The target is a tetratricopeptide TPR_1 repeat-containing protein from Runella slithyformis.

Target sequence, possibly a single domain: MNSGQYVKAIESYLKAIKFKHDFHEAYYNMGVAYANLGQYENAIKSCQNAIDIKSDYHEAYNNMGVSYANLGQKGQALQCYLKSQALGGDAYNLACWYAVEGQKTEALRWLRQALDKQQISLTHLAQDADWDGLREDAEFKALVANY

Starting antibody Fv, with each chain numbered sequentially: VH: QVQLQQSDAELVKPGASVKISCKASGYTFTSYEIHWVKQKPEQGLEWIGYIDPSNGITKYNEKFKGKATLTADKSSSTAYMQLNSLTSEDSAVYFCKMGSTAYWGQGTTLTVSS VL: DIVMTQSQKFMSTSLGNRVSVTCKASQNVDSLLAWFQQKPGQSPKTLIYSASNRFSGVPDRFTGSGSGTDFTLTINNVQSEDLAEYFCQQYYGVPFTFGGGTKLEIK

The two are predicted to dock like this:
């Protein structure tokens, strides 16, 4: 999928919003498109608009967190991931945040939850570079071996 | 044992450029950001920026945009900081650091002298 | 930018005493606050991350506390090797700013 396709998708969502201003899915999908273009500030604004309409929209919190992380706003990313998880979203990006920050105890705590709830596969986990710093860790290996 | 080994001290003339290296060992290089920090004598610490070695993404303190360029070479597990258009204000010790809160390099002293 | 303020630039104490180094953020940084120790002529070393967690190999006489905007590094039973400068740094958001430092002297 190329950047021209994302630009056209955003144009369509903007037209949809003009006809229905409380269309939270359009705001969310526009946020996803902005993030794929690397326009993380616009992605955050779009995700926030979706959340303003649907306050329990954990997918929008999760994607807003990803955009904050790409901007280097580590604290706001964490707040978004915590909120997403608290609203019923998966715990995997929260676990990844702790792993990338080298905080093993919290990383493994949330990874266990994500694995218990089948929010991440062992195949995907094995390929995700966010965990490269922990692959040889005895506690990480012991955790993964149970699944 | 985690180690960040930085290149030797540099003495350069104003207007030149310099490239400081930071070679990582004892951990998986791509798993942590490499941060760069400036310290002038008798002064505090300034955060310059970081690079994510897994994908090459950088973030800079606005004060250092255009001054510093951060790169990483996965094959040698080495991060680099290039400083351009050097002035006496760039004379400092420069540190690399593993992630937000982990290990520090030994520092590289840069002296810009006419 | 988040301004980190260490209001005590110099502190002097005796061996065995308890000292507290303070750091104030201009806005909330949650617990994303680290403390570093820099001995004369050396690179900084990490003491505390996440406001209160000791980094590997750090003696338990070093403790961190606080959250939000007000943070404290406490050194119990001060030893001669604690002669250093102490810096806080927030890593809540870019730019990741440092406090101005607190130099600890031992009489």
């Amino acid at each position: 999928m190329n950047s021209g396709q994302y630009v056209k998708a955003i144009e369509s969502y903007l037209k949809a919003i003009k006809f229905k201003h409380d269309f939270h899915e359009a705001y969310y999908n526009m946020g996803v498109a902005y993030a794929n273009l690397g326009q993380y500030e616009n992605a955050i604004k779009s995700c926030q608009n979706a959340i303003d309409i649907k306050s329990d929209y954990h997918e929008a919190y999760n994607n807003m967190g990803v955009s904050y992380a790409n901007l280097g706003q580590k604290g706001q990313a964490l707040q978004c991931y915590l909120k997403s998880q608290a609203l019923g979203g998966d715990a995997y990006n929260l676990a990844c945040w702790y792993a990338v920050e080298g905080q093993k105890t919290e990383a493994l705590r949330w990874l266990r939850q994500a694995l218990d709830k089948q929010q991440i596969s062992l195949t995907h986990l094995a390929q995700d570079a966010d965990w490269d710093g922990l692959r040889e860790d005895a506690e990480f290996k012991a955790l993964v071996a149970n699944y | 044992q985690v180690q960040l080994q930085q290149s030797d001290a540099e003495l350069v003339k104003p207007g030149a450029s310099v490239k400081i290296s930071c070679k990582a060992s004892g951990y998986t290089f791509t798993s942590y950001e490499i941060h760069w920090v400036k310290q002038k004598p008798e002064q505090g610490l300034e955060w310059i920026g970081y690079i994510d070695p897994s994908n090459g993404i950088t973030k800079y303190n606005e004060k250092f945009k255009g001054k510093a360029t951060l790169t990483a070479d996965k094959s040698s597990s080495t991060a680099y900081m290039q400083l351009n258009s050097l002035t006496s204000e760039d004379s400092a010790v420069y540190f690399c650091k593993m992630g937000s809160t982990a290990y520090w390099g030994q520092g590289t002293t840069l002296t810009v002298s006419s | 930018d988040i301004v980190m303020t260490q209001s005590q630039k110099f502190m002097s104490t005796s061996l065995g005493n308890r000292v507290s180094v303070t750091c104030k953020a201009s806005q909330n940084v949650d617990s994303l606050l680290a403390w570093f120790q820099q001995k004369p002529g050396q690179s900084p070393k990490t003491l505390i991350y996440s406001a209160s967690n000791r980094f590997s190999g750090v003696p338990d006489r070093f403790t961190g506390s606080g959250s939000g905007t007000d943070f404290t590094l406490t050194i119990n039973n001060v030893q001669s090797e604690d002669l250093a400068e102490y810096f806080c740094q927030q890593y809540y958001g870019v730019p990741f700013t440092f406090g101005g430092g607190t130099k600890l002297e031992i009489k």

All structures and changes in binding described here are computational predictions, not laboratory measurements.

## Mutant 1: heavy-chain 28

Heavy-chain T28→D, in CDR-H1, is expected to leave affinity about the same. The threonine rests against target D132, and aspartate puts a second negative charge beside that residue. Any repulsion appears to be tolerated, but nothing is gained, so the starting design remains the current lead.

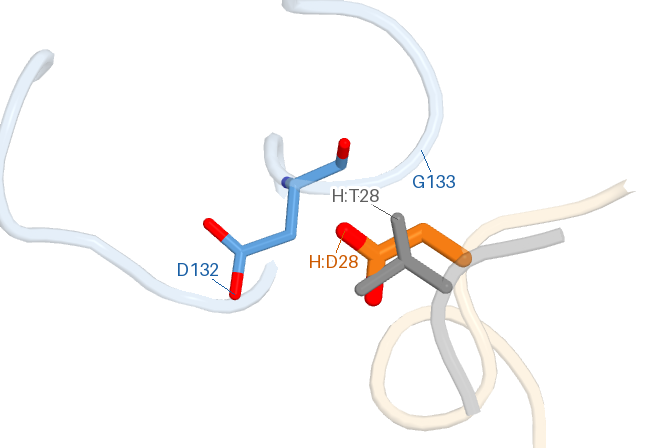
Heavy-chain T28→D near target D132 and G133, with the old side chain gray, the new one orange and target residues blue. Throughout, dashed lines are the polar contacts of just the one model drawn; the text counts only contacts that most of the models share.

## Mutant 2: light-chain 92

Light-chain Y92→Q is strongly disfavored by the calculation. This CDR-L3 tyrosine engages a target helix in several ways: backbone hydrogen bonds with K74 and G75, packing against G75 and Q76, and a hydrogen bond to Q79. With glutamine, the complex cannot be modelled reliably. Glutamine can form hydrogen bonds, but probably cannot replace the ring's broad, flat surface.

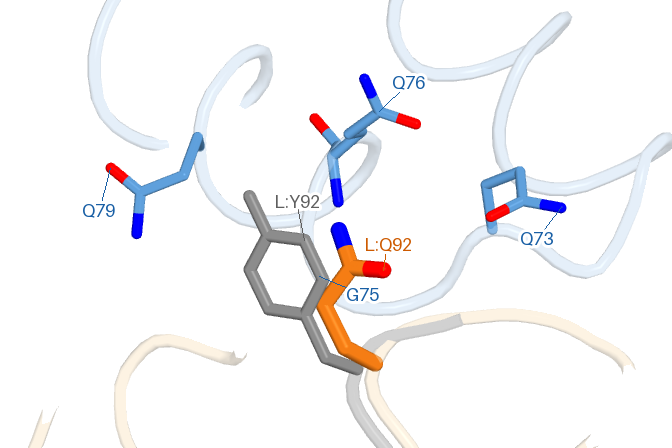
Light-chain Y92→Q with target Q73, G75, Q76 and Q79.

## Mutant 3: light-chain 53

Light-chain N53→K, in CDR-L2, is expected to enhance affinity. The asparagine has no consistent contact with the target, and the longer lysine only grazes target Q103. So light a touch hardly explains the gain, though attraction to nearby target E106 may contribute. This mutant becomes the current lead.

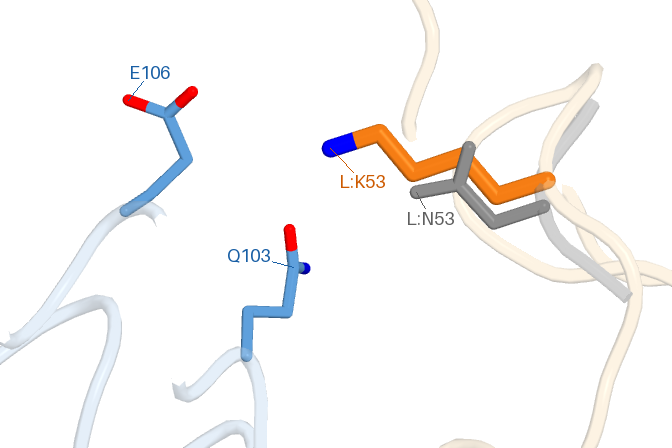
Light-chain N53→K with target Q103 and E106.

## Mutant 4: light-chain 30

Light-chain D30→G is expected to reduce affinity sharply. The CDR-L1 aspartate hydrogen-bonds to target Q79, and the glycine mutant has no dependable predicted binding mode. Removing the side chain takes away surface that meets the helix and may also loosen the loop, so the hydrogen bond need not be the cause. The swap is dropped.

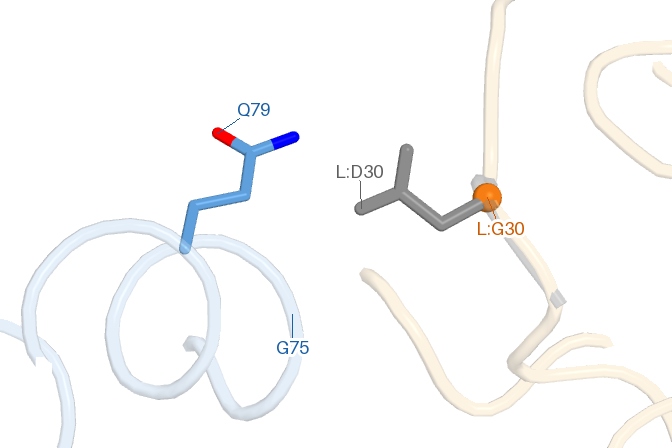
Light-chain D30→G overlaid on the earlier design's pose, with target G75 and Q79.

## Mutant 5: heavy-chain 32

The calculation strongly disfavors heavy-chain Y32→W. Tyrosine in CDR-H1 lies against G102 in a target loop, whereas tryptophan leaves the docking uncertain. A target glycine lets a ring come close to the backbone, and the larger indole may not fit the same space. Tyrosine stays.

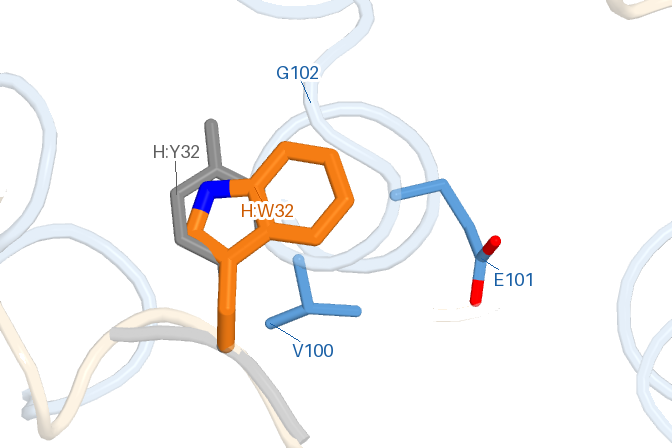
Heavy-chain Y32→W overlaid on the earlier design's pose, with target V100, E101 and G102.

## Mutant 6: heavy-chain 32, light-chain 32 and 94

Together, heavy-chain Y32→P, light-chain L32→F and light-chain V94→L are expected to hurt badly. The original residues pack against target G102, W97 and G72, respectively, and the mutant yields no trustworthy complex. Proline removes a ring and constrains the backbone, while the other swaps add bulk at existing contacts. Any of them could be responsible, and none is kept.

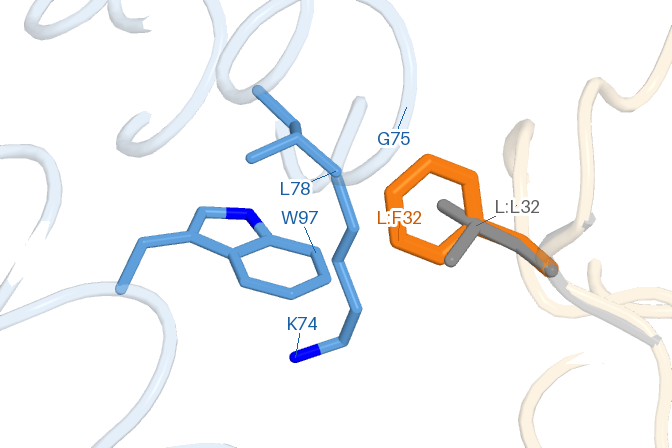
Light-chain L32→F overlaid on the earlier design's pose, with target K74, G75, L78 and W97.

## Mutant 7: heavy-chain 102

Heavy-chain A102→E, in CDR-H3, is expected to reduce affinity greatly. The alanine makes no persistent target contact and the mutant cannot be placed with confidence, so contacts offer no explanation. One possibility is that another acid is unwelcome near target E101, which already has heavy-chain E33 close by. Alanine is retained.

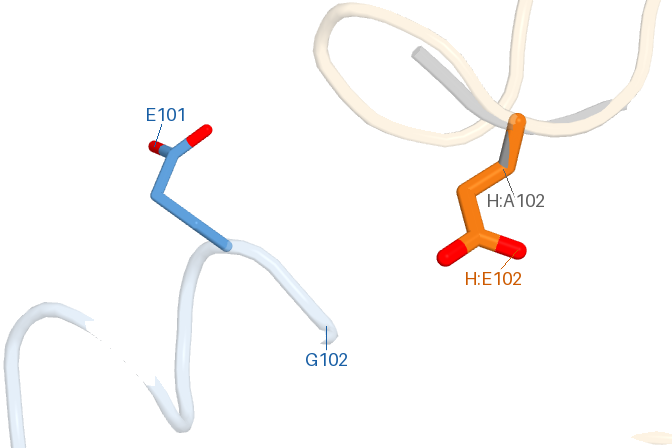
Heavy-chain A102→E overlaid on the earlier design's pose, with target E101 and G102.

## Mutant 8: light-chain 92

Light-chain Y92→I is heavily disfavored by the calculation. The tyrosine's contacts with target K74, G75, Q76 and Q79 again give way to an uncertain arrangement. Isoleucine is hydrophobic, but it is branched and lacks a hydroxyl. Since glutamine also fares poorly, the site seems to need tyrosine's combination of a flat ring and a polar tip.

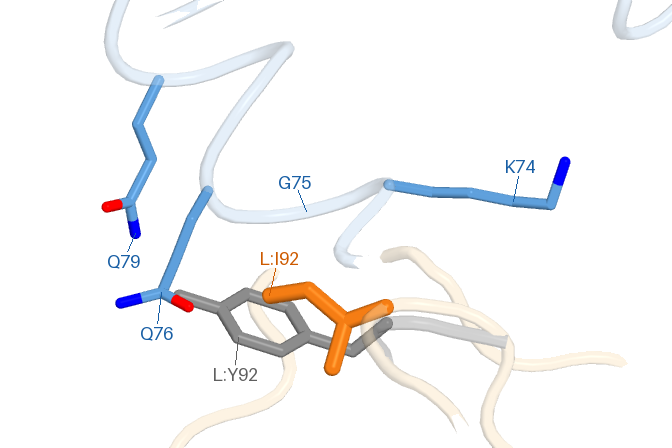
Light-chain Y92→I overlaid on the earlier design's pose, with target K74, G75, Q76 and Q79.

## Mutant 9: light-chain 94

Light-chain V94→Q, in CDR-L3, is expected to hurt considerably. Valine sits against G72 in a target loop, and no reliable complex emerges with glutamine. A compact, branched side chain may suit this close approach better than a long one, a reading also compatible with the leucine in mutant 6. The current lead is unchanged.

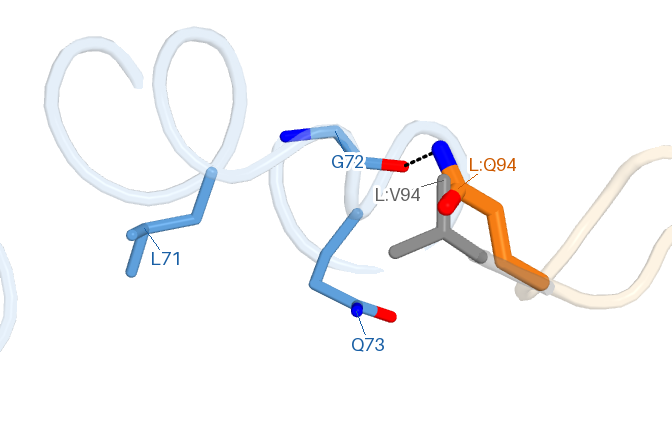
Light-chain V94→Q with target L71, G72 and Q73.

## Mutant 10: heavy-chain 31

Heavy-chain S31→G is strongly favored by the calculation. Serine packs against target D132, while glycine only brushes D132 and G133. Next door, heavy-chain Y32 shifts its packing from target G102 to G133. Removing the side chain plausibly lets CDR-H1 settle into a better position, even though residue 31 itself makes less contact. This mutant, which also carries light-chain K53, becomes the current lead.

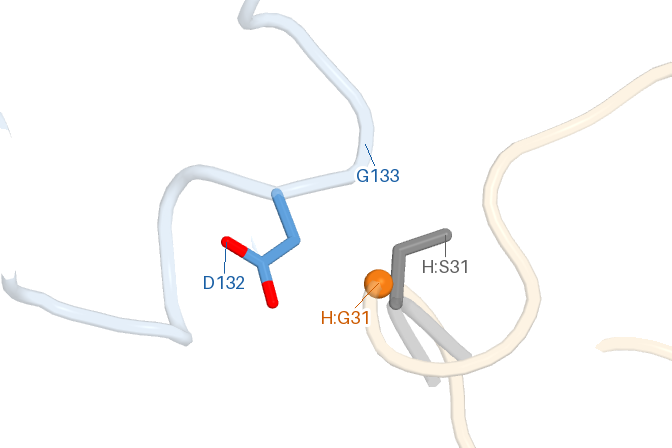
Heavy-chain S31→G with target D132 and G133.

## Mutant 11: heavy-chain 32 and 50, light-chain 93

The combination of heavy-chain Y32→R, heavy-chain Y50→T and light-chain G93→Y is expected to reduce affinity substantially. The arginine meets target G102, where the tyrosine met G133. The threonine loses the faint contacts of heavy-chain Y50 with target A69, G72 and K74. Light-chain Y93 packs against target Q73, which glycine only skims along with G72 and K74.

Heavy-chain K59 also trades its hydrogen bond to the target N70 backbone for packing on G72. Losing two aromatic rings may outweigh the new contacts, but the swaps cannot be judged separately. All are discarded.

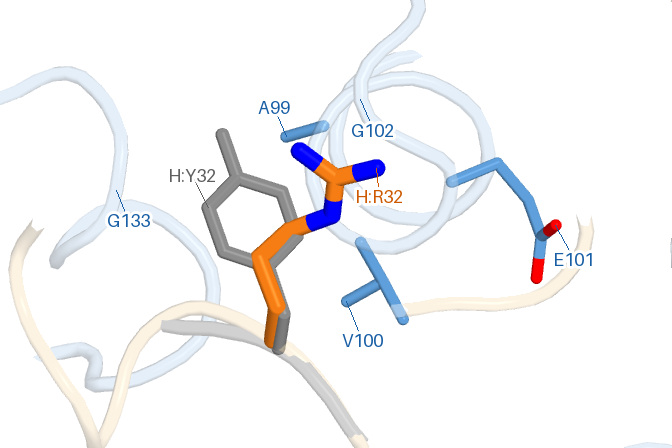
Heavy-chain Y32→R with target A99, V100, E101, G102 and G133.

## Mutant 12: light-chain 49

The calculation is essentially indifferent to light-chain Y49→H. This framework position packs against target Q103 with either residue, suggesting that a smaller ring suffices and the tyrosine hydroxyl is dispensable. The current lead keeps its tyrosine.

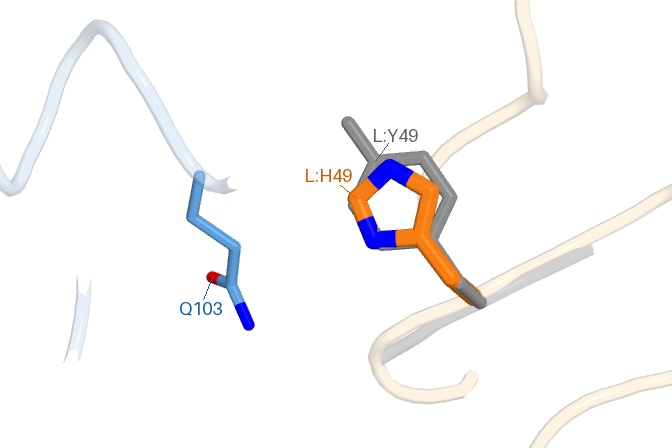
Light-chain Y49→H with target Q103.

## Mutant 13: heavy-chain 52 and 59, light-chain 49

Heavy-chain D52→R, heavy-chain K59→T and light-chain Y49→H are together expected to help. In CDR-H2, position 52 has no stable target contact before or after. The lysine at 59 hydrogen-bonds to the target N70 backbone and packs against L71, whereas threonine only skims N70, L71 and G72. The histidine preserves packing against target Q103. Meanwhile, light-chain V94 exchanges a backbone hydrogen bond with target G72 for one with Q73.

These contacts do not clearly explain the gain. Light-chain Y49→H is neutral alone, which points toward the heavy-chain swaps or the combination without singling out either. All three enter the current lead.

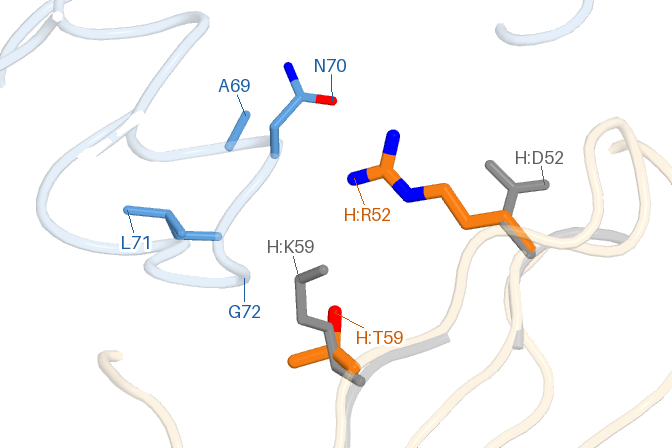
Heavy-chain K59→T and D52→R with target A69, N70, L71 and G72.

## Mutant 14: heavy-chain 52, light-chain 50 and 91

Heavy-chain R52→F with light-chain S50→N and Y91→D is strongly disfavored by the calculation, and no convincing complex is found. In the current lead, the arginine has no lasting target contact, the serine hydrogen-bonds to target Q103, and the tyrosine lightly touches target K74 and E101. Asparagine may disturb that hydrogen bond, and aspartate may repel E101, but neither idea is tested alone. The swaps are dropped.

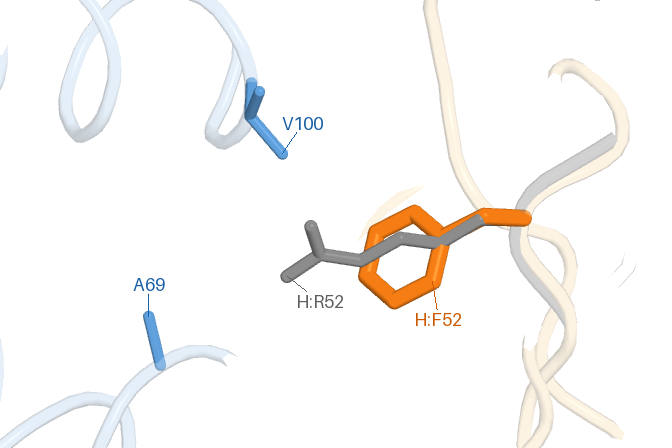
Heavy-chain R52→F overlaid on the earlier design's pose, with target A69 and V100.

## Mutant 15: heavy-chain 31

Heavy-chain G31→D is expected to hurt markedly. Glycine makes only glancing contact with target V100, A129, D132 and G133. Aspartate packs against D132 and G133 and hydrogen-bonds to the G133 backbone, but heavy-chain Y32 moves from G133 back to G102, as with serine at 31.

Both side chains thus seem to keep the loop from its preferred position, and aspartate adds possible repulsion from target D132. More contacts at one residue need not improve the whole interface. Glycine stays.

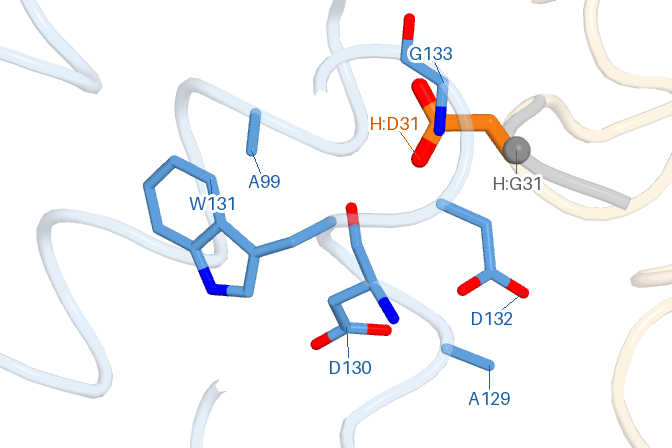
Heavy-chain G31→D with target A99, A129, D130, W131, D132 and G133.

## Mutant 16: light-chain 30

Light-chain D30→M is expected to make little difference. The hydrogen bond to target Q79 disappears, and methionine instead lies along target G75, L78 and Q79. Set beside the glycine mutant, this suggests that the position needs a side chain that engages the helix, through either hydrogen bonding or packing. The current lead keeps aspartate.

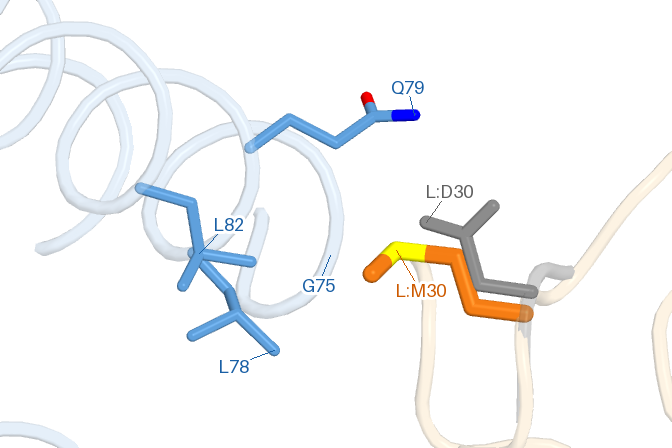
Light-chain D30→M with target G75, L78, Q79 and L82.

## What the target wants

The best design overall is mutant 13, which carries heavy-chain S31→G, D52→R and K59→T, and light-chain Y49→H and N53→K. Its interface is modelled with confidence, and the calculation favors it strongly over the starting design.

Final sequence: VH: QVQLQQSDAELVKPGASVKISCKASGYTFTGYEIHWVKQKPEQGLEWIGYIRPSNGITTYNEKFKGKATLTADKSSSTAYMQLNSLTSEDSAVYFCKMGSTAYWGQGTTLTVSS VL: DIVMTQSQKFMSTSLGNRVSVTCKASQNVDSLLAWFQQKPGQSPKTLIHSASKRFSGVPDRFTGSGSGTDFTLTINNVQSEDLAEYFCQQYYGVPFTFGGGTKLEIK

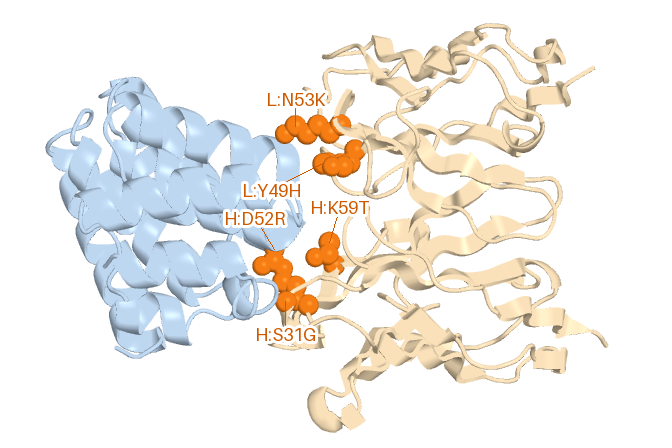
The whole final complex, with the target pale blue, the binder pale orange and side chains that differ from the start as orange spheres.

Along target G72 to Q79, the predictions favor light-chain tyrosine at 92, compact valine at 94, and a side chain at 30 that reaches the helix, either aspartate or methionine. Around target Q103, they accept tyrosine or histidine at light-chain 49 and prefer lysine to asparagine at 53. Beside target D132 and G133, they favor glycine at heavy-chain 31 with tyrosine at 32, while heavy-chain T28 and T30 contact D132. Heavy-chain R52 and T59 are supported only as part of a combination.

Other modelled contacts are never tested individually. Heavy-chain E33 forms a salt bridge with target K74, and heavy-chain S100 hydrogen-bonds to target E101. Light-chain L32 and F96 pack against target W97 and K74, respectively, and light-chain S50 hydrogen-bonds to target Q103.

The predictions disfavor replacing light-chain Y92 with glutamine or isoleucine, stripping light-chain 30 to glycine, putting glutamine at light-chain 94, enlarging heavy-chain Y32 to tryptophan, and placing an acid at heavy-chain 31 or 102. Overall, they favor a close fit against the target's exposed glycines, with tyrosine rings and small neighbors that leave those rings room to settle.